# Fitting a nanobody to a BrnT family toxin

The surface this nanobody covers, on a bacterial BrnT family toxin, is made mostly of strands and their neighboring loops. It offers aromatic rings, acidic side chains and backbone groups available for hydrogen bonding.

Target sequence: MIFEWDEEKNELNKSKHGISFEKATEVFDDPDRVEYFDELHSDEEDRWIVIGYAGDILFVVFTERESGNVTRLISARRATAYERREYYGNN

Starting nanobody: EVQLQASGGGLVQAGGSLRLSCAASGSIDKIDFMAWYRQSPGKERELVAKSASTFTRYADSVKGRFTISNDAAKNTVDLQMNSLKPEDTAVYYCNAQARLRGGRSRVPESVWGQGTQVTVSS

The two are predicted to dock like this:
């Protein structure tokens, strides 16, 4: 899997959330991750959300480029309590 | 376990119309979207139209001529193709992004139907 991002957005994400996109890529190695199609933000380009583990449970927004060969990271943050429940499947 | 059944292709004269239909069946929890793609010889497969509950998206080359319609209750998507041109000649593929009932449905799957040939003669 090949990752890309806007480096300016990576710096903003580190400043705002304390999470680098380099670290956030680890969620894609999590076999227990949950992925969603983000329909509300997909009207021009498909957007996806993954909830997965990278030292903590993260919420990562991404799109795919080059026919799914490249994963472009858009934002990454720690999951909320509700989103953690989605990850663990309990409620 | 999701299967897509497509129909409606064929040969038509330029300026004519065809309607493609696609139905999804199997152990489906949710369909995020359904779409039509097409591929001409020697070219990459391209999106023609995509339908989700809150949006539709069309390739620029088909806007105003093609209309996608979705029936979520029946898990079907149709493509009405009007004012057909020889350039629309291609194999048309139905596609769905679906979550399966049972198993690990936490990562949705991309499912493809059999291609159907559309040929537009001058």
């Amino acid at each position: 899997m090949i990752f890309e991002w806007d480096e300016e957005k990576n710096e903003l994400n580190k400043s705002k959330h304390g999470i680098s996109f380099e670290k956030a890529t680890e969620v894609f190695d999590d076999p227990d991750r949950v992925e969603y199609f983000d329909e509300l933000h997909s009207d021009e380009e498909d957007r996806w959300i993954v909830i997965g583990y990278a030292g903590d449970i993260l919420f990562v927004v991404f799109t795919e480029r080059e026919s799914g060969n490249v994963t472009r990271l858009i934002s990454a943050r720690r999951a909320t309590a509700y989103e953690r429940r989605e990850y663990y499947g309990n409620n | 376990e999701v299967q897509l059944q497509a129909s409606g292709g064929g040969l038509v004269q330029a300026g004519g119309s065809l309607r493609l239909s696609c139905a999804a069946s199997g152990s489906i929890d949710k369909i995020d979207f359904m779409a039509w793609y097409r591929q001409s010889p020697g070219k990459e497969r391209e999106l023609v139209a995509k339908s989700a509950s809150t949006f539709t998206r069309y390739a620029d080359s088909v806007k105003g001529r093609f209309t996608i319609s979705n029936d979520a209750a029946k898990n079907t998507v149709d493509l009405q193709m009007n004012s057909l041109k020889p350039e629309d000649t291609a194999v048309y593929y139905c596609n769905a992004q679906a979550r399966l009932r049972g198993g690990r449905s936490r990562v949705p799957e991309s499912v493809w139907g059999q291609g159907t040939q559309v040929t537009v003669s001058s």

Numbering is sequential along each chain and follows no antibody scheme. Every structure and every change in binding described here comes from computation, not measurement.

At the start, the binder's CDR1 loop lies against target F37, CDR2 meets the target's acidic stretch from E39 to D46, and CDR3 runs along target V34 to Y36. Each candidate is built from, and compared with, the best design so far, called the working design.

## S53H

What happens when a small CDR2 serine becomes histidine?

Result: S53H ranks worse, and serine stays. Binder S53 hydrogen bonds to target E39 through both backbone and side chain. The candidate cannot be placed reliably, so it is only an inference that a ring fits this arrangement poorly.

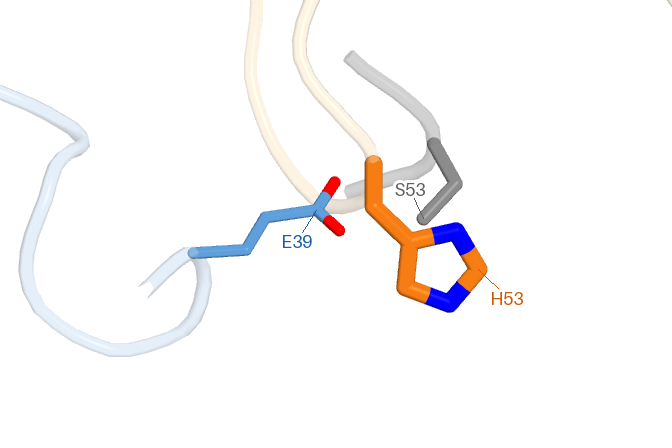
S53H is overlaid on the working design's pose near target E39, with the old side chain gray, the new one orange and the target blue. Dashes in these pictures mark polar contacts in a single prediction; the description keeps to bonds found in a majority of the models.

## D32F, F33Y, S105G and P108R

How does the design fare with an added ring and hydroxyl in CDR1, plus glycine and arginine in CDR3?

Result: The candidate ranks better and becomes the working design. Where binder D32 meets only target F37, F32 lies against Y36, F37 and W48, an aromatic patch suited to a nonpolar ring. Binder Y33 keeps its predecessor's contact with target F37, reaches W48 and hydrogen bonds to D46.

Binder R108, like the proline before it, touches target E35, but adds a backbone hydrogen bond there, contact with W48 and a salt bridge to E64. Binder G105 grazes target P31 and R33, where serine has no steady contact, while binder F55 loses touch with target D43. This comparison cannot divide the credit among the mutations.

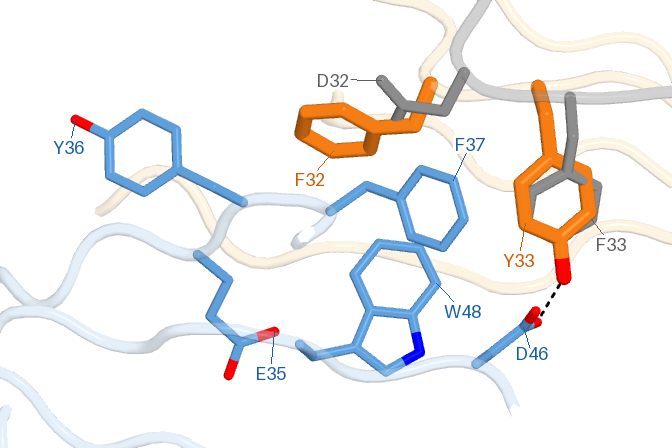
D32F and F33Y are shown with target E35, Y36, F37, D46 and W48.

## F32I, R106S and R108S

What follows if the new ring becomes isoleucine and two CDR3 arginines become serines?

Result: The set is predicted to destabilize the complex greatly and is dropped. No dependable pose emerges. In the working design, binder R106 rests against target V34 and N91 and pairs backbones with E35. Serine lacks arginine's reach and charge, and isoleucine lacks a flat face for the aromatic patch, so several losses may add up.

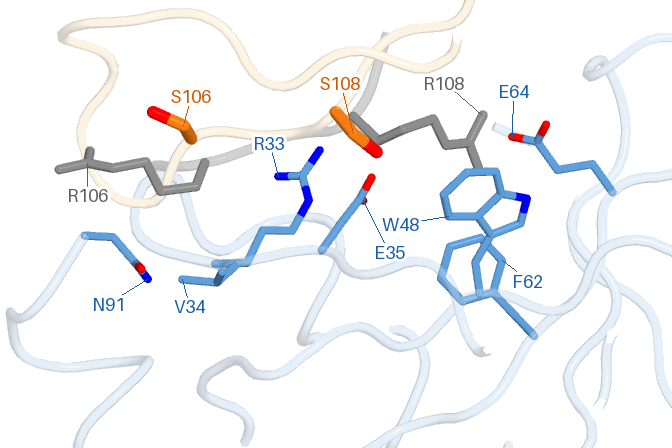
R106S and R108S are overlaid on the working design's pose near target V34, E35, W48, E64 and N91.

## R57N

Does it matter if a CDR2 arginine becomes a shorter, neutral asparagine?

Result: R57N ranks about the same, and arginine stays. Its hydrogen bond to the backbone of target D43 gives way to a glancing contact, suggesting that this bond contributes little.

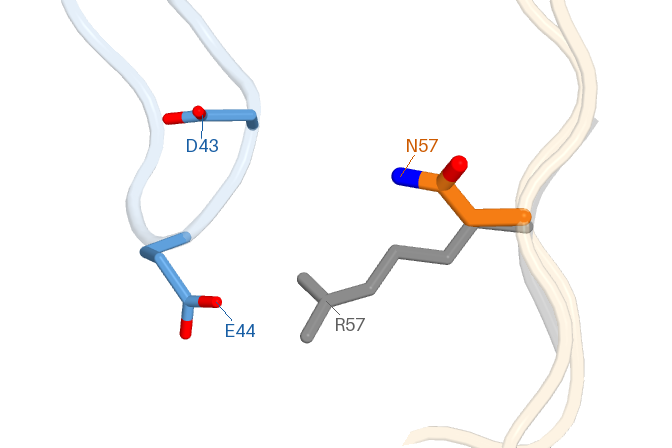
R57N appears beside target D43 and E44.

## Y33F, F55N and R108W

What if CDR1 gives up a hydroxyl, CDR2 gives up a ring and CDR3 takes on a tryptophan?

Result: This candidate ranks far lower and is set aside. Its placement is uncertain. The mutations remove the binder's hydroxyl partner for target D46, its ring against target F37 and E39, and its charge opposite target E64. Any of these could matter.

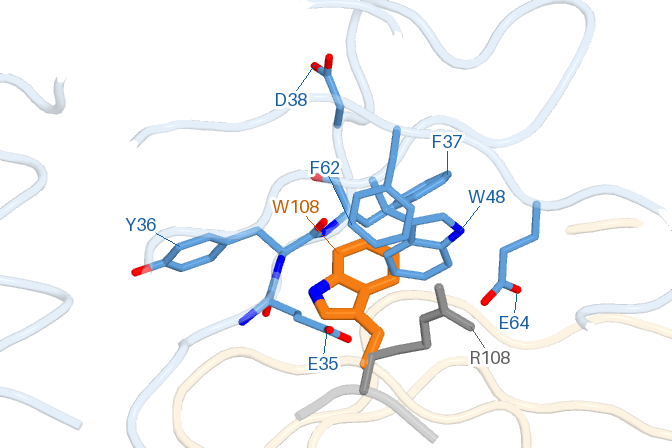
R108W is overlaid on the working design's pose near target E35, W48, F62 and E64.

## G103P

How does CDR3 respond when flexible glycine becomes constrained proline?

Result: The ranking is essentially unchanged, so the working design keeps glycine. Neither residue contacts the target steadily. Binder R106 gains a hydrogen bond to the backbone of target D32, with no evident benefit.

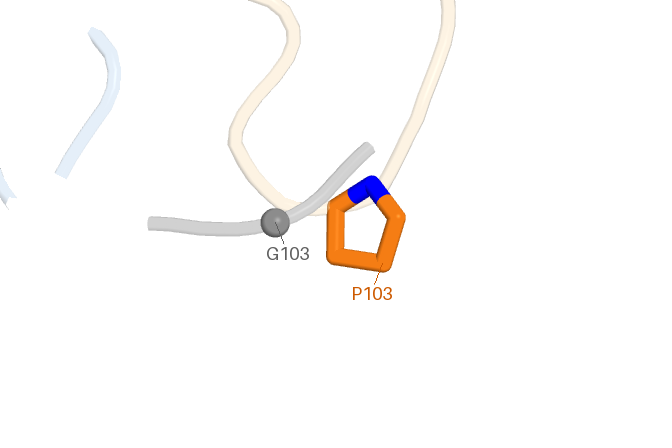
G103P is shown with no target residue close enough to draw.

## F32K, R104G, G105M and V107I

What comes of putting lysine in CDR1 while changing three CDR3 side chains?

Result: The combination is computed to be highly unfavorable and is not kept. In the working design, binder R104, G105 and V107 lie along target P31, R33 and E35, but the candidate has no trustworthy pose. Lysine may suit the aromatic patch less well than phenylalanine, and moving the glycine may reshape CDR3.

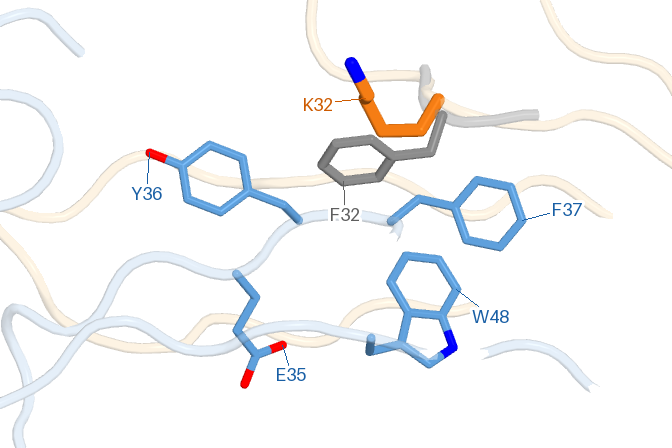
F32K is overlaid on the working design's pose beside target E35, Y36, F37 and W48.

## T56N, G103P and R104E

Suppose the proline comes with a neighboring charge reversal and an asparagine in CDR2: which way does the ranking go?

Result: The candidate ranks higher, and all three mutations enter the working design. None of the new residues touches the target steadily, although the old R104 leans on target P31. Binder R106 gains contact with target D32 and a hydrogen bond to its backbone, while binder V107 loses target E35.

These contacts do not clearly explain the gain. Since G103P alone is neutral, the other mutations or the combination probably account for it.

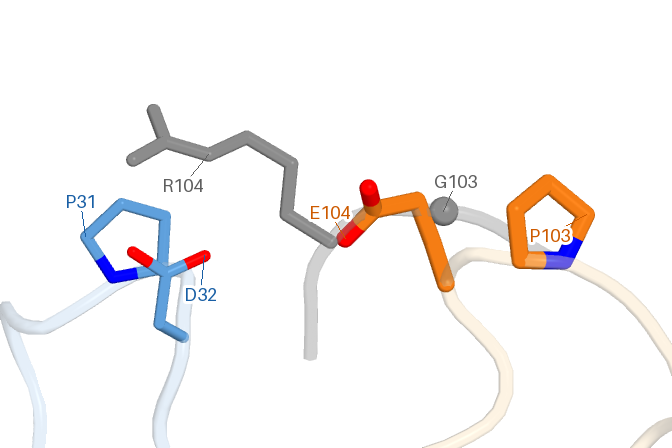
R104E and G103P are shown near target P31 and D32.

## F32L, Y33F and S53D

What is the effect of trimming two CDR1 side chains and placing aspartate in CDR2?

Result: Together they rank far worse and are discarded. With no reliable pose, the reasons are conjecture. Binder D53 could repel target E39, leucine offers the aromatic patch no ring, and phenylalanine lacks the hydroxyl that bonds to target D46.

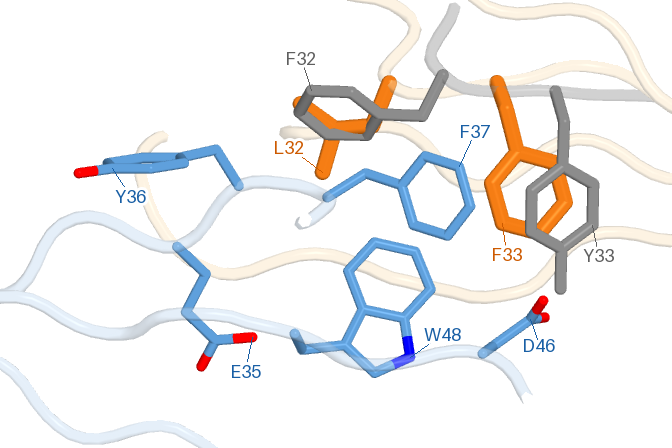
F32L and Y33F appear with target E35, Y36, F37, D46 and W48.

## S53H, F55H, R57Y and R108V

How do two histidines and a tyrosine in CDR2 fare alongside a valine in CDR3?

Result: They are predicted to destabilize the complex severely, and the working design stands. The new contacts cannot be read with confidence. S53H already ranks worse alone, histidine makes binder position 55 more polar beside target F37, and valine cannot form a salt bridge with target E64. Binder R57 only brushes target D43 here, so it has little contact to lose.

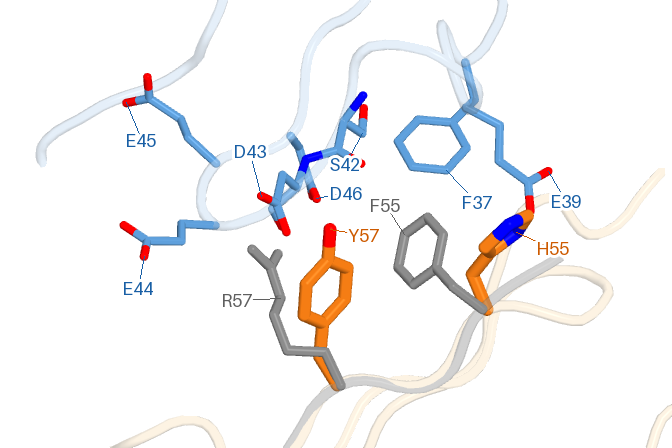
R57Y and F55H are overlaid on the working design's pose near target F37, E39 and S42 through D46.

## Y33F

What does removing just the CDR1 tyrosine's hydroxyl do?

Result: Y33F ranks lower, so tyrosine stays. The ring still meets target F37, D46 and W48, but the hydrogen bond to D46 disappears. New contacts from binder R57 to target S42 and binder V107 to target E35 do not compensate. This isolated change suggests that the hydroxyl's bond is useful.

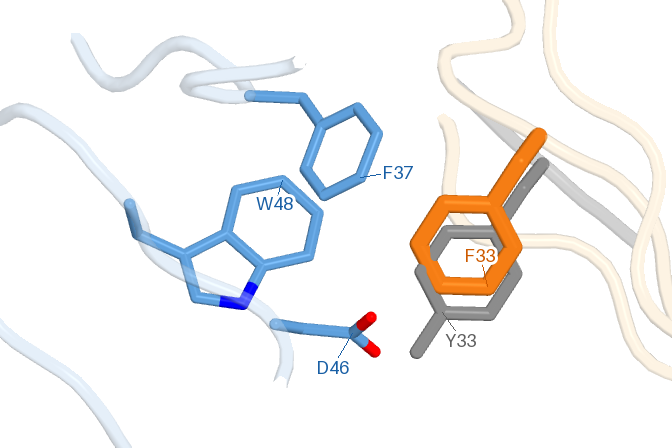
Y33F is shown among target F37, D46 and W48.

## T54Y

What happens when a CDR2 threonine becomes tyrosine, which also carries a hydroxyl?

Result: T54Y is computed to be strongly unfavorable and is rejected. Binder T54 nestles against target E39, hydrogen bonding through backbone and side chain, whereas tyrosine only skims it. Neighboring binder S53 also loses its bonds to E39, and binder R106 its bond to target D32. Tyrosine seems to disturb the whole turn that cradles the glutamate.

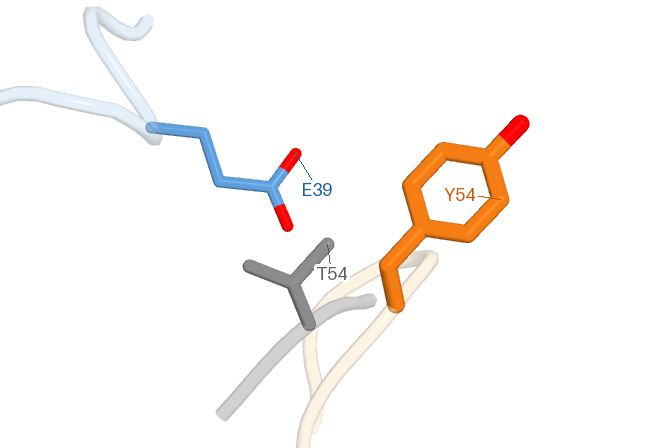
T54Y is shown next to target E39.

## F32L, Q97V, R106L and V107D

Where does a candidate land with leucine in CDR1 and a reshuffling of polar and nonpolar residues in CDR3?

Result: It ranks much lower and is left behind. No clear pose is predicted. Binder F32 and Q97 both touch target W48 in the working design, and smaller residues may cover it less well. Binder R106 hydrogen bonds to target D32, Y87 and N91, which a leucine side chain cannot do. V107D replaces a nonpolar contact with target R33 by a charge of uncertain effect.

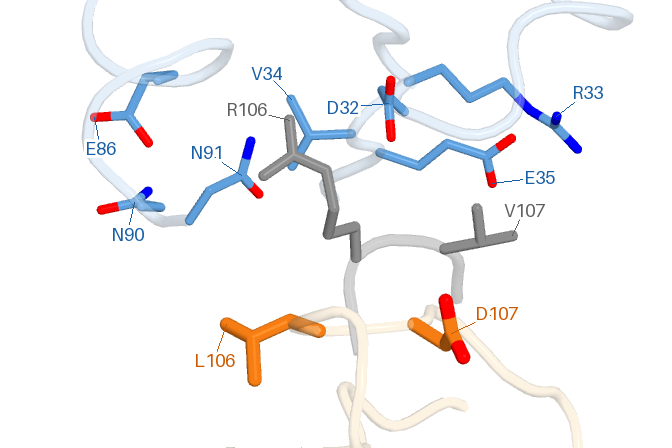
R106L and V107D are overlaid on the working design's pose near target D32 through E35, E86 and N91.

## R108P

What if this CDR3 position returns to its original proline?

Result: The reversion ranks far worse, and arginine stays. Binder R108 lies against target W48 and pairs with E64, while the candidate has no convincing pose. Proline lacks the reach, charge and backbone NH, and it constrains the loop. The starting design does accommodate it, so part of the cost may depend on the mutations made since.

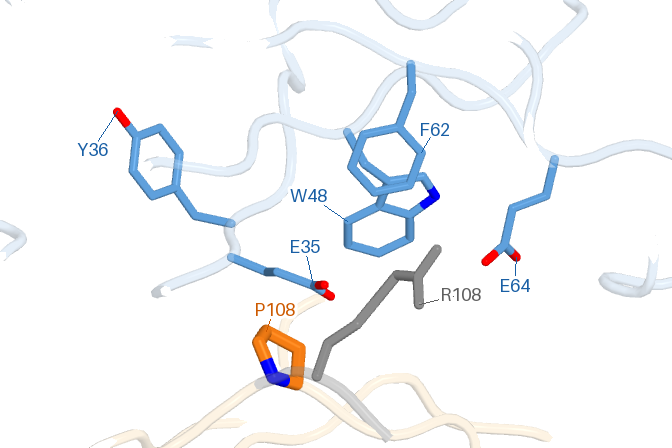
R108P is overlaid on the working design's pose near target E35, Y36, W48, F62 and E64.

## L100V

What does shortening a CDR3 leucine to valine do?

Result: L100V is predicted to stabilize the complex greatly and joins the working design. Neither side chain has a steady target contact, but the neighbors shift. Binder R99 gains contact with target V34, binder E104 a backbone hydrogen bond to target R33, and binder R57 a bond to the backbone of target S42. Binder R106 lets go of target D32 and Y87.

Valine favors extended backbone shapes and may help align CDR3 with the target's strand, though that is an inference.

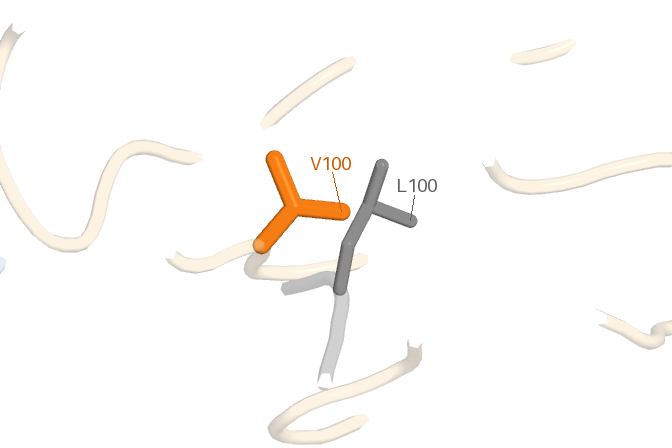
L100V is shown with no target residue within drawing distance.

## F32W, T54H, G105F and R106K

How does a new ring in each CDR fare when an arginine also becomes lysine?

Result: The candidate ranks far lower and is not adopted. Binder W32 keeps the aromatic contacts and H54 keeps the bonds to target E39, so size alone does not seem to explain T54Y.

The visible losses lie in CDR3. Binder position 105 loses its backbone pairing with target P31, and position 106 its pairing with R33 and E35, leaving lysine against target N91. Binder R99 and E104 lose hydrogen bonds too. This unzipping plausibly outweighs new links from binder R57 to target E44 and binder R108 to target E35, though no single mutation can be blamed.

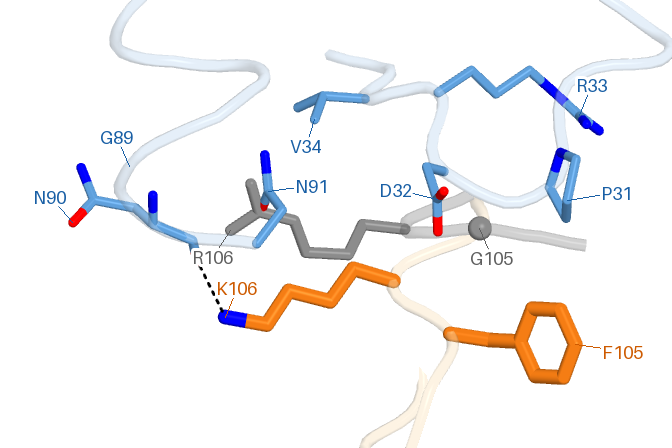
R106K and G105F appear with target P31 through V34 and G89 through N91.

## R99G

What follows when this CDR3 arginine becomes glycine?

Result: R99G is computed to be very unfavorable, and arginine is retained. Binder R99 rests on target V34 and hydrogen bonds to the backbone of E35, whereas glycine makes no lasting contact. The cost likely reflects those losses, perhaps along with a looser loop.

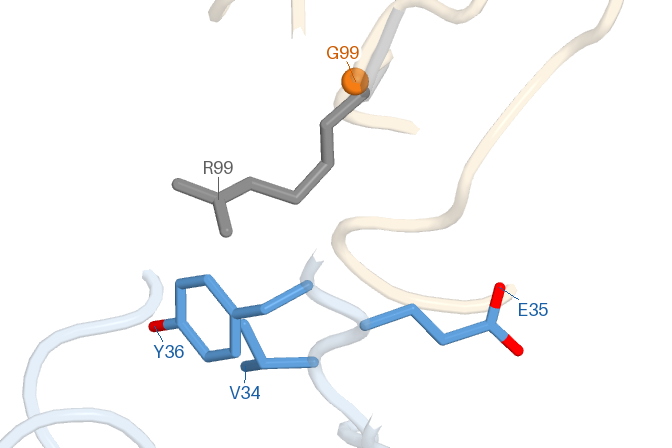
R99G is shown beside target V34, E35 and Y36.

## The final design

The best design overall is the L100V candidate, which ranks far better than the start and has a confidently predicted interface. It carries D32F, F33Y, T56N, L100V, G103P, R104E, S105G and P108R.

Final sequence: EVQLQASGGGLVQAGGSLRLSCAASGSIDKIFYMAWYRQSPGKERELVAKSASTFNRYADSVKGRFTISNDAAKNTVDLQMNSLKPEDTAVYYCNAQARVRGPEGRVRESVWGQGTQVTVSS

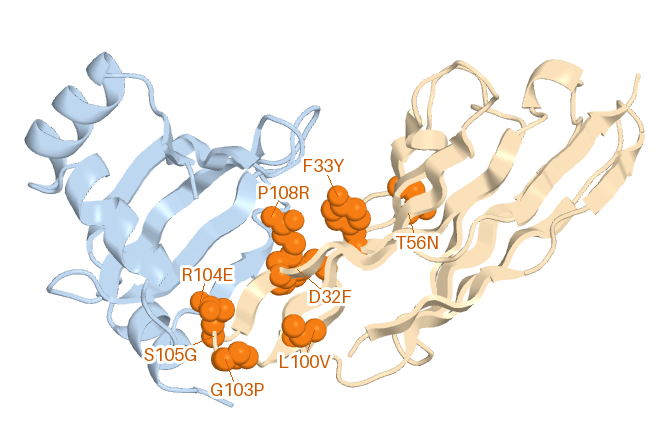
The whole final complex shows the target in pale blue and the binder in pale orange, with side chains that differ from the start as orange spheres.

## What does this target want from a binder?

In CDR1, the predictions favor aromatic rings at binder positions 32 and 33 against target Y36, F37 and W48, with a hydroxyl at 33 for target D46. In CDR2, they favor small hydrogen bonding residues, S53 and T54, around target E39, with binder F55 alongside. Binder position 57 tolerates asparagine.

In CDR3, they favor arginine at 99 for the target's strand and at 108 for target W48 and E64. They also favor valine at 100, which appears to act through loop shape, and a loop whose G105 and R106 pair with the target's backbone.

The predictions argue against histidine at binder position 53, tyrosine at 54, removing the hydroxyl at 33, glycine at 99 and proline at 108. Support for the residues at 32, 55, 105 and 106 is less direct, because those positions change only together with others.